Side-chain swaps in a nanobody against a carboxymuconolactone decarboxylase family protein

The target is a carboxymuconolactone decarboxylase family protein from Actinomycetota, possibly a single domain of it.

Target sequence: MGAAMAENGEKVMGRFLGAENVERGQAFLEALDPELHRYVIEFVYGQVYSGDVLDPKTRALCTVAMLACLDQQLQLAVYARSARRLGASEDEIREVLRQVAVYGGFPCAWNALATMKRALANAPDISA

Starting nanobody: QVQLQESGGGLVQAGGSLRLSCAASGSDLSTYVMGWYRQAPGKEREFVAAIASGGNTKYADSVKGRFTISRDNAKNTVYLQMNSLKPEDTAVYYCAVGPPSPLPELYWGQGTQVTVSS

Backbone model:
């Protein structure tokens, strides 16, 4: 069961974050802490992000909103790109970040908009 | 903007040693994971070694016991001491760094050639 969950988690993580990134970056995550890395693979992506009630685009936009409210700029940059990979437009991401001002406050929303703009400046347009 | 510059590559006979360095500029990377990958001609880039800010290390099985990774946070630099080198260690060695987050995206250097002759 754990091996099947780990294999599913890696596939789901690749869907959100890019399969090549996952393939190349896992050793660094494991070096930081093997147990937290296992929890990310098996629980976060193998269970929580594997749910099918929300489509992947919607789930990525929710993740963007949560990271913005928490002022987690490094992870927000990655999930802004993830949202684009999964079909969100830049305008949709911007609208989500405007909502952040309501509960995350204006400084979080401003920081998140600036981070989104920088993160997407180096990403190809994936609309279509 | 993080910039990574590798040095220390070159030609060495089998059984020899080299020490690679990678200096980072543009940001303080003391909290990042730092490490090394390598790519032989016609092959995919493969993991060699990593060191976390707290000192935890991970090595590829093919290099365990022969290679040692270390870092000097004051100089924003990671090192790879390569001993008992074999011809199969021949590759371009890339410095890599990863932010302190549970996400897999890495920043890459330009690479330095290591050639191990028989």
């Amino acid at each position: 069961m754990g091996a099947a969950m780990a294999e599913n988690g890696e596939k789901v993580m690749g869907r959100f974050l890019g399969a090549e990134n996952v393939e190349r970056g896992q050793a660094f995550l494991e070096a930081l802490d093997p147990e937290l890395h296992r929890y990310v693979i098996e629980f976060v992506y193998g269970q929580v992000y594997s749910g099918d009630v929300l489509d992947p685009k919607t789930r990525a936009l929710c993740t963007v909103a949560m990271l913005a409210c928490l002022d987690q700029q490094l992870q927000l940059a990655v999930y802004a790109r993830s949202a684009r990979r999964l079909g969100a437009s830049e305008d949709e991401i911007r609208e989500v970040l405007r909502q952040v001002a309501v509960y995350g406050g204006f400084p979080c929303a401003w920081n998140a908009l600036a981070t989104m703009k920088r993160a997407l400046a180096n990403a190809p347009d994936i609309s279509a | 903007q993080v910039q990574l510059q590798e040095s220390g590559g070159g030609l060495v006979q089998a059984g020899g040693s080299l020490r690679l360095s990678c200096a980072a500029s543009g940001s303080d990377l003391s909290t990042y994971v730092m490490g090394w990958y390598r790519q032989a001609p016609g092959k995919e880039r493969e993991f060699v070694a990593a060191i976390a800010s707290g000192g935890n290390t991970k090595y590829a099985d093919s290099v365990k016991g022969r290679f040692t990774i270390s870092r000097d946070n004051a100089k924003n630099t990671v090192y790879l001491q390569m001993n008992s080198l074999k011809p199969e260690d021949t590759a371009v060695y890339y410095c890599a760094v990863g932010p302190p987050s549970p996400l897999p995206e890495l920043y890459w250097g330009q690479g330095t050639q290591v050639t191990v002759s028989s």

The site is mostly helical, joining the target's stretch from Met13 to Tyr45 with another from Leu74 to Arg81. Nanobody framework and loop residues surround target Phe28, while CDR3 reaches toward Leu17, Gln75 and Val78. Numbering is sequential along each chain, not an antibody scheme. Every structure and binding effect described here is computed, not measured. Each design is made from, and compared with, the best design so far.

1. G35A+L103Y alters Gly35 in CDR1, which grazes target Phe28, and Leu103 in CDR3, which rests against target Gln75 and Val78. The calculation strongly disfavors the pair and finds no reliable binding pose. Both swaps add bulk, so crowding is plausible, but neither can be singled out.

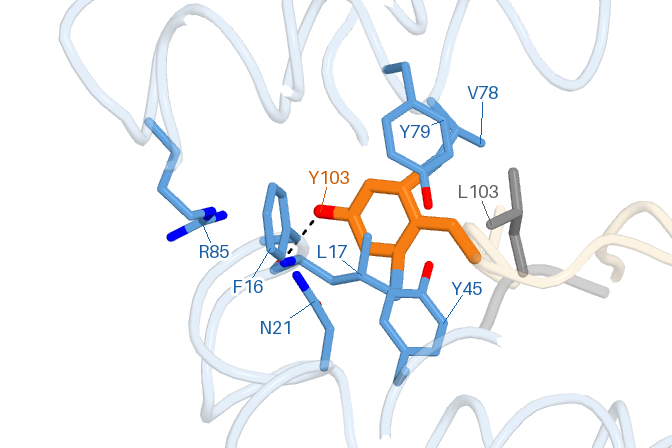
L103Y near target Leu17, Val78 and Tyr79, with the old side chain gray, the new one orange and target residues blue. Each close-up shows one of several predicted models, with close polar atoms joined by dashes; the text counts only contacts that most of the models share.

2. L103I changes only the leucine lying against target Gln75 and Val78. Predicted affinity is essentially unchanged, and the starting design stays. Isoleucine keeps both contacts and adds target Leu74, while nanobody Ser101 loses Gln75. A similarly sized aliphatic group apparently serves equally well.

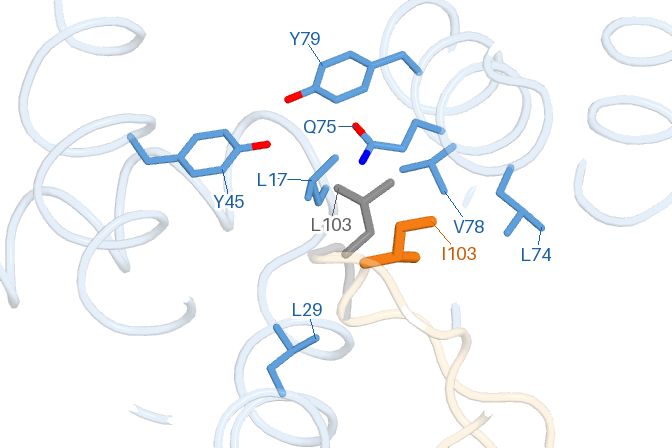
L103I with target Leu74, Gln75 and Val78.

3. P102F replaces a CDR3 proline that only brushes target Met13, Leu29, Val40 and Gln75. Predicted affinity increases, making this the best design so far. The phenyl ring meets target Leu32, Asp33 and Leu36, and nanobody Pro99 gains Leu74. The ring probably fills a largely hydrophobic space that proline cannot reach.

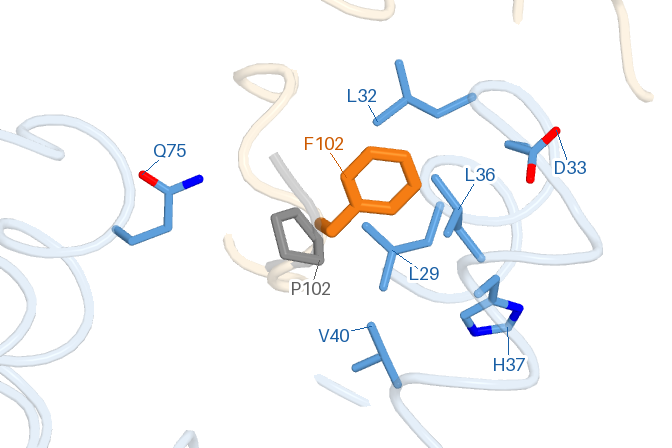
P102F with target Leu32, Asp33 and Leu36.

4. M34L exchanges a CDR1 methionine in marginal contact with target Phe28. The calculation is indifferent, and the swap is set aside. Leucine is just as peripheral, which may explain why little changes.

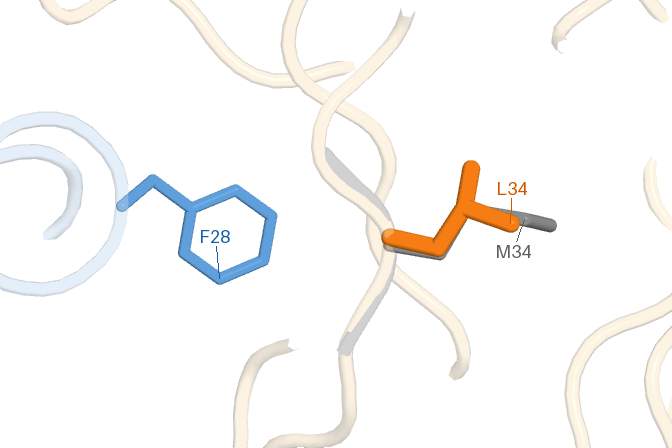
M34L beside target Phe28.

5. Y32F removes the hydroxyl from a CDR1 tyrosine that skims target Leu74. Predicted affinity holds level, so tyrosine stays. Phenylalanine makes no consistent target contact, suggesting that the original touch contributes little.

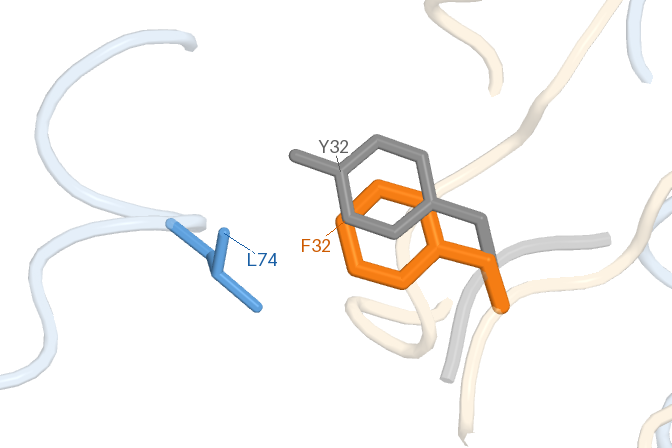
Y32F beside target Leu74.

6. L106V shortens a CDR3 leucine that lies against target Gly25 and Phe28. This design is disfavored by the calculation. Valine keeps Phe28 but loses Gly25, and nanobody Glu105 parts from target Asn21. Leucine's length is probably needed to reach the helix surface that glycine leaves exposed.

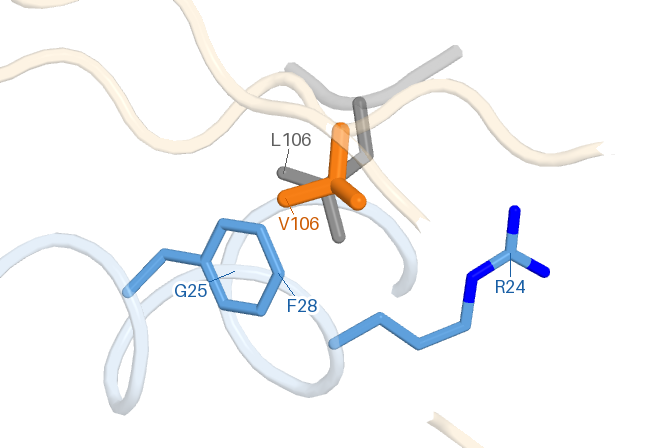
L106V with target Arg24, Gly25 and Phe28.

7. G98E+P104A changes CDR3 twice: Gly98 lightly touches target Phe28, and Pro104 nestles among target Met13, Leu17, Asn21, Val22 and Gly25. Predicted affinity decreases sharply, with no dependable pose. Placing a charge beside an aromatic ring and removing a well-embedded proline could each be costly.

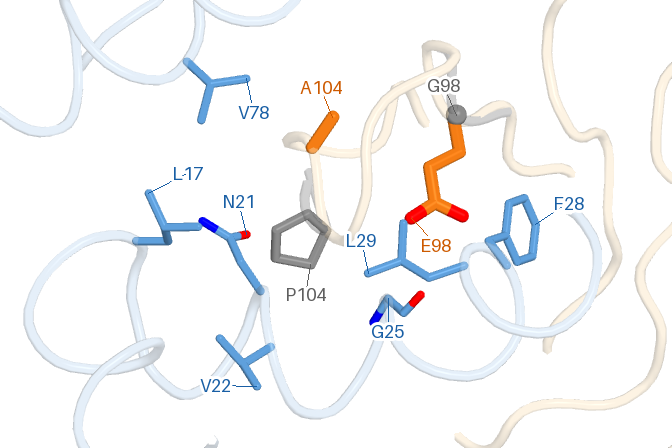
G98E+P104A overlaid on the earlier design's pose, with target Leu17, Val22, Gly25 and Phe28.

8. Y32F+P99R alters Tyr32, at the fringe of target Leu74, and CDR3's Pro99, which sits against it. The calculation disfavors the combination. Arginine still meets Leu74, Phe32 has no stable contact, and nanobody Leu103 loses target Tyr79. Since Y32F alone is neutral, P99R is the likelier cause, perhaps because proline helps shape the loop.

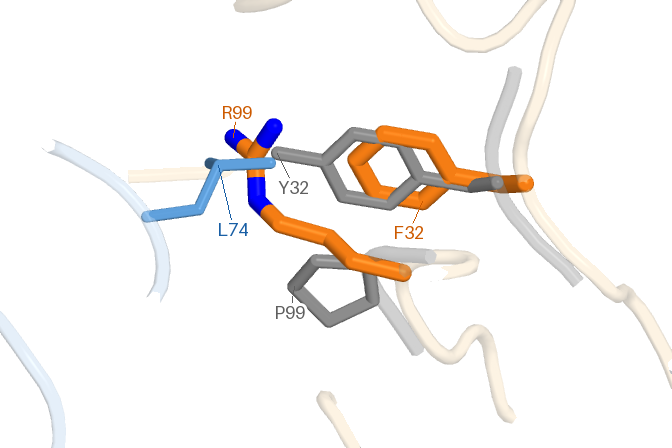
Y32F+P99R around target Leu74.

9. F102E+L106Y replaces Phe102, which contacts target Leu32, Asp33 and Leu36, and Leu106, which covers target Gly25 and Phe28. A large decrease in predicted affinity follows, and the pose shifts. Glu102 makes only glancing contacts. Tyr106 touches Phe28 and Arg24 and hydrogen-bonds to the Arg24 backbone, while nanobody Tyr37 loses its own bond to that backbone. A carboxylate in hydrophobic surroundings and a bulkier residue at 106 may both contribute.

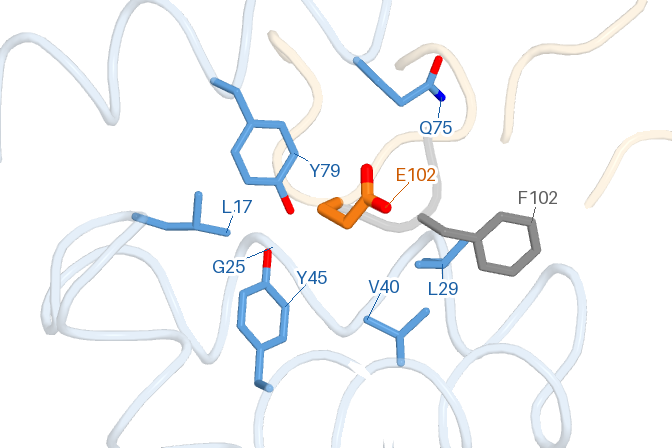
F102E with target Leu29, Val40 and Tyr45.

10. L103F puts a ring in place of the leucine now lodged among target Leu17, Gln75, Val78 and Tyr79. It is strongly disfavored by the calculation. Phenylalanine retains only Leu17 and Val78, and neighboring nanobody Phe102 loses target Leu32 and Asp33. The ring seems to fit poorly and displace the loop, which could also explain design 1.

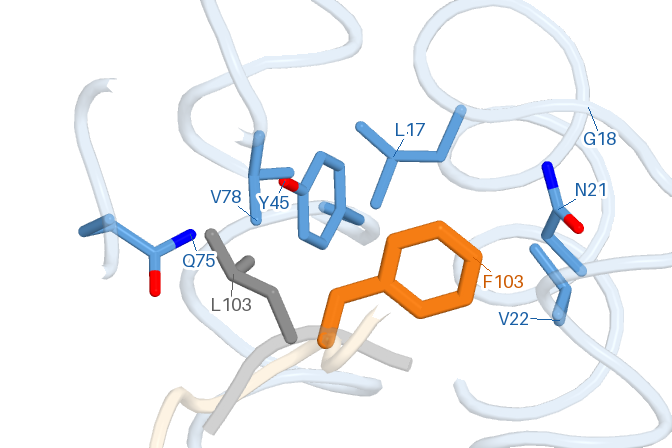
L103F with target Leu17, Gln75 and Val78.

11. F102I substitutes a branched chain for the ring against target Leu32, Asp33 and Leu36. Predicted affinity decreases. Isoleucine gives up those contacts and settles against Val40 alone, so hydrophobicity without reach appears insufficient here.

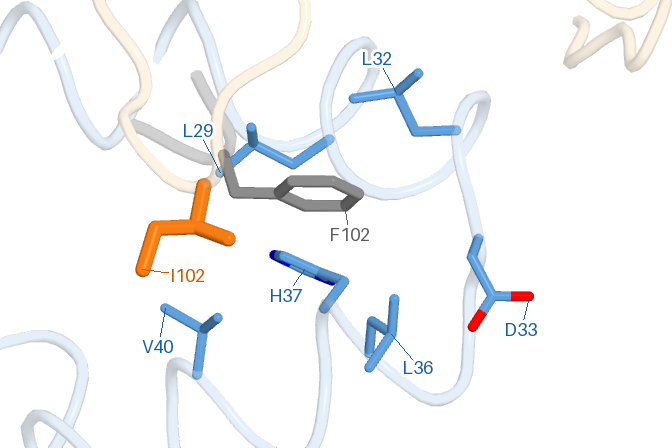
F102I with target Leu32, Leu36 and Val40.

12. G35T+V97H enlarges Gly35 in CDR1 and Val97 in CDR3, both at the margin of target Phe28. The calculation heavily disfavors this design and cannot place it reliably. Either swap might crowd Phe28 or disturb the nanobody's own structure.

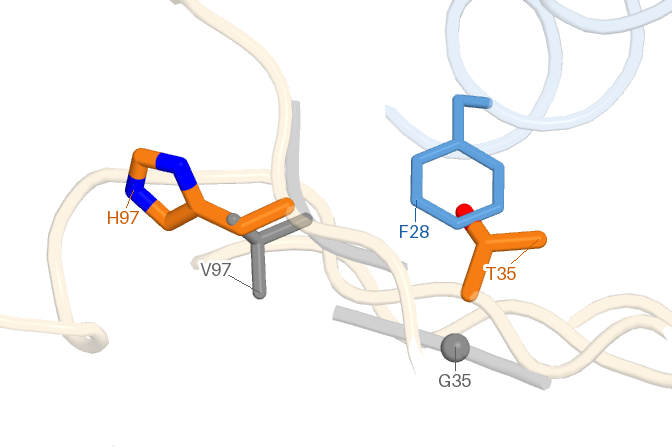
G35T+V97H overlaid on the earlier design's pose, beside target Phe28.

13. P100A replaces a CDR3 proline resting on target Leu74. The result is a decrease in predicted affinity. Alanine contacts target Leu32 instead. Nanobody Phe102 gains target His37, but Leu103 loses Leu17 and Leu106 loses Gly25. These scattered changes suggest that proline holds the loop in register.

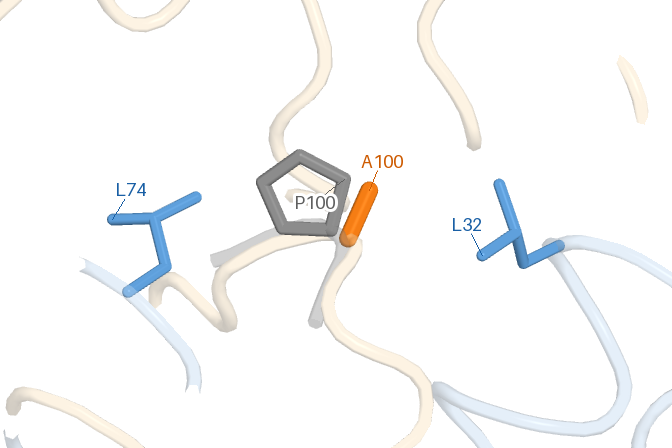
P100A with target Leu32 and Leu74.

14. M34L+G98L changes Met34 and Gly98, each only faintly in contact with target Phe28. The pair is favored by the calculation and becomes the best design so far. Leu34 remains peripheral, whereas Leu98 lies against target Phe28 and Leu29. Nanobody Phe102 and Pro104 also gain Leu29, and Phe102 adds His37, although Glu105 loses Asn21. Because M34L alone is neutral, G98L probably supplies the gain by filling a hydrophobic gap.

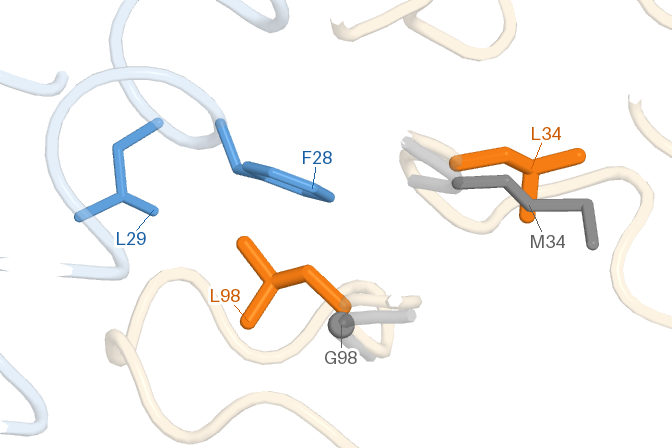
M34L+G98L with target Phe28 and Leu29.

15. L98M+S101R alters Leu98, against target Phe28 and Leu29, and CDR3's Ser101, which touches target Leu74 and Gln75 and has a backbone hydrogen bond to Gln75. Predicted affinity falls. Methionine keeps leucine's partners. Arginine hydrogen-bonds to the Leu74 backbone and adds Val78, but approaches target Arg81. Nanobody Ala52, Pro100 and Leu106 lose Leu32, Leu74 and Gly25, respectively. Charge repulsion is a plausible cause, though the swaps are not separated.

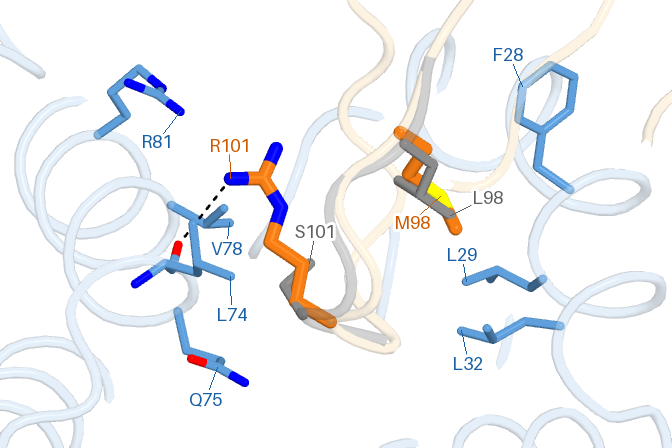
L98M+S101R with target Phe28, Leu29, Leu74, Gln75 and Arg81.

16. L103G deletes the side chain seated among target Leu17, Gln75, Val78 and Tyr79. The calculation strongly disfavors it, yielding no trustworthy pose. Glycine presumably leaves a cavity and loosens the loop.

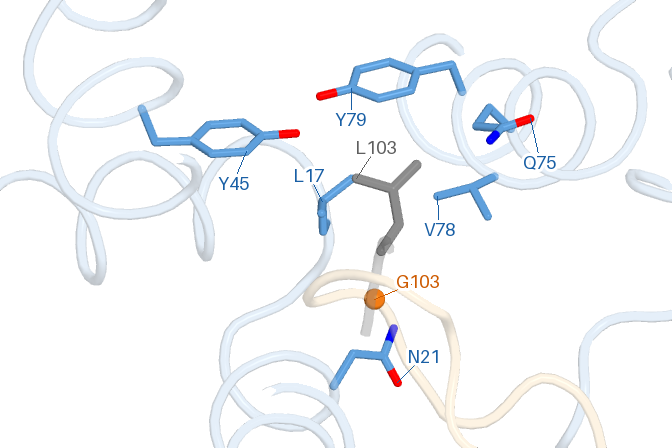
L103G overlaid on the earlier design's pose, with target Leu17, Gln75, Val78 and Tyr79.

17. G35E+N56F replaces Gly35, grazing target Phe28, and Asn56 in CDR2, grazing target Ala31 and Leu32. Predicted affinity decreases steeply, and no convincing pose emerges. All three designs that enlarge Gly35 fare this way, hinting at little room there, but each carries a second swap.

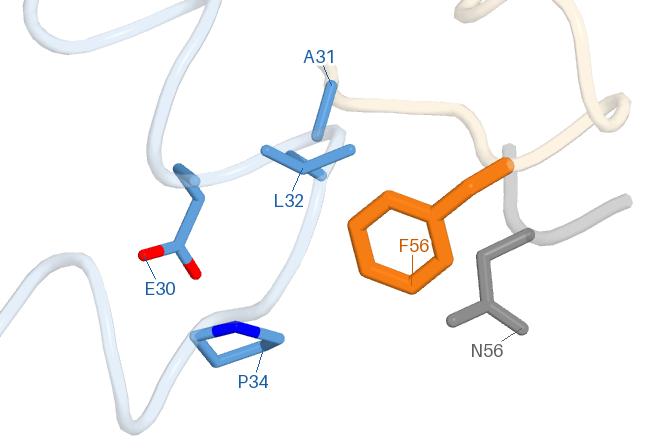
N56F with target Glu30, Ala31 and Leu32.

The best design overall is design 14, carrying M34L+G98L+P102F. Its predicted affinity is far above that of the start, with moderate confidence in the modelled interface.

Final nanobody: QVQLQESGGGLVQAGGSLRLSCAASGSDLSTYVLGWYRQAPGKEREFVAAIASGGNTKYADSVKGRFTISRDNAKNTVYLQMNSLKPEDTAVYYCAVLPPSFLPELYWGQGTQVTVSS

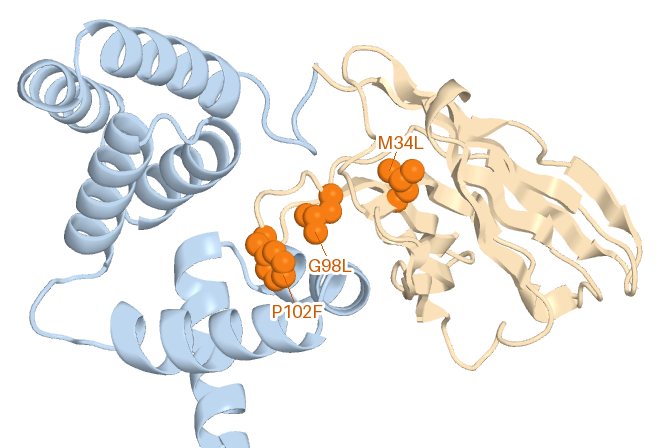
The final complex, with the target pale blue, the nanobody pale orange and side chains that differ from the start as orange spheres.

Against this target, the predictions favor close hydrophobic packing by CDR3. Nanobody position 102 does best with an aromatic ring among target Leu29, Leu32, Leu36, His37 and Val40. Position 98 appears to suit leucine against target Phe28 and Leu29. Position 103 wants leucine or isoleucine near target Gln75 and Val78, rather than a ring or glycine, and position 106 prefers leucine's reach to valine's. Pro100 is worth keeping, as probably are Pro99, Pro104 and Gly35.

Around this core, the modelled interface retains nanobody Val33, Tyr37, Phe47, Ala50 and Ala96 against target Phe28. It also keeps salt bridges from nanobody Lys58 to target Glu30 and from nanobody Glu105 to target Arg81, although none of these residues is varied. On the less certain evidence of paired swaps, the predictions argue against acidic side chains at 98 or 102 and against a positive charge at 101, near target Arg81.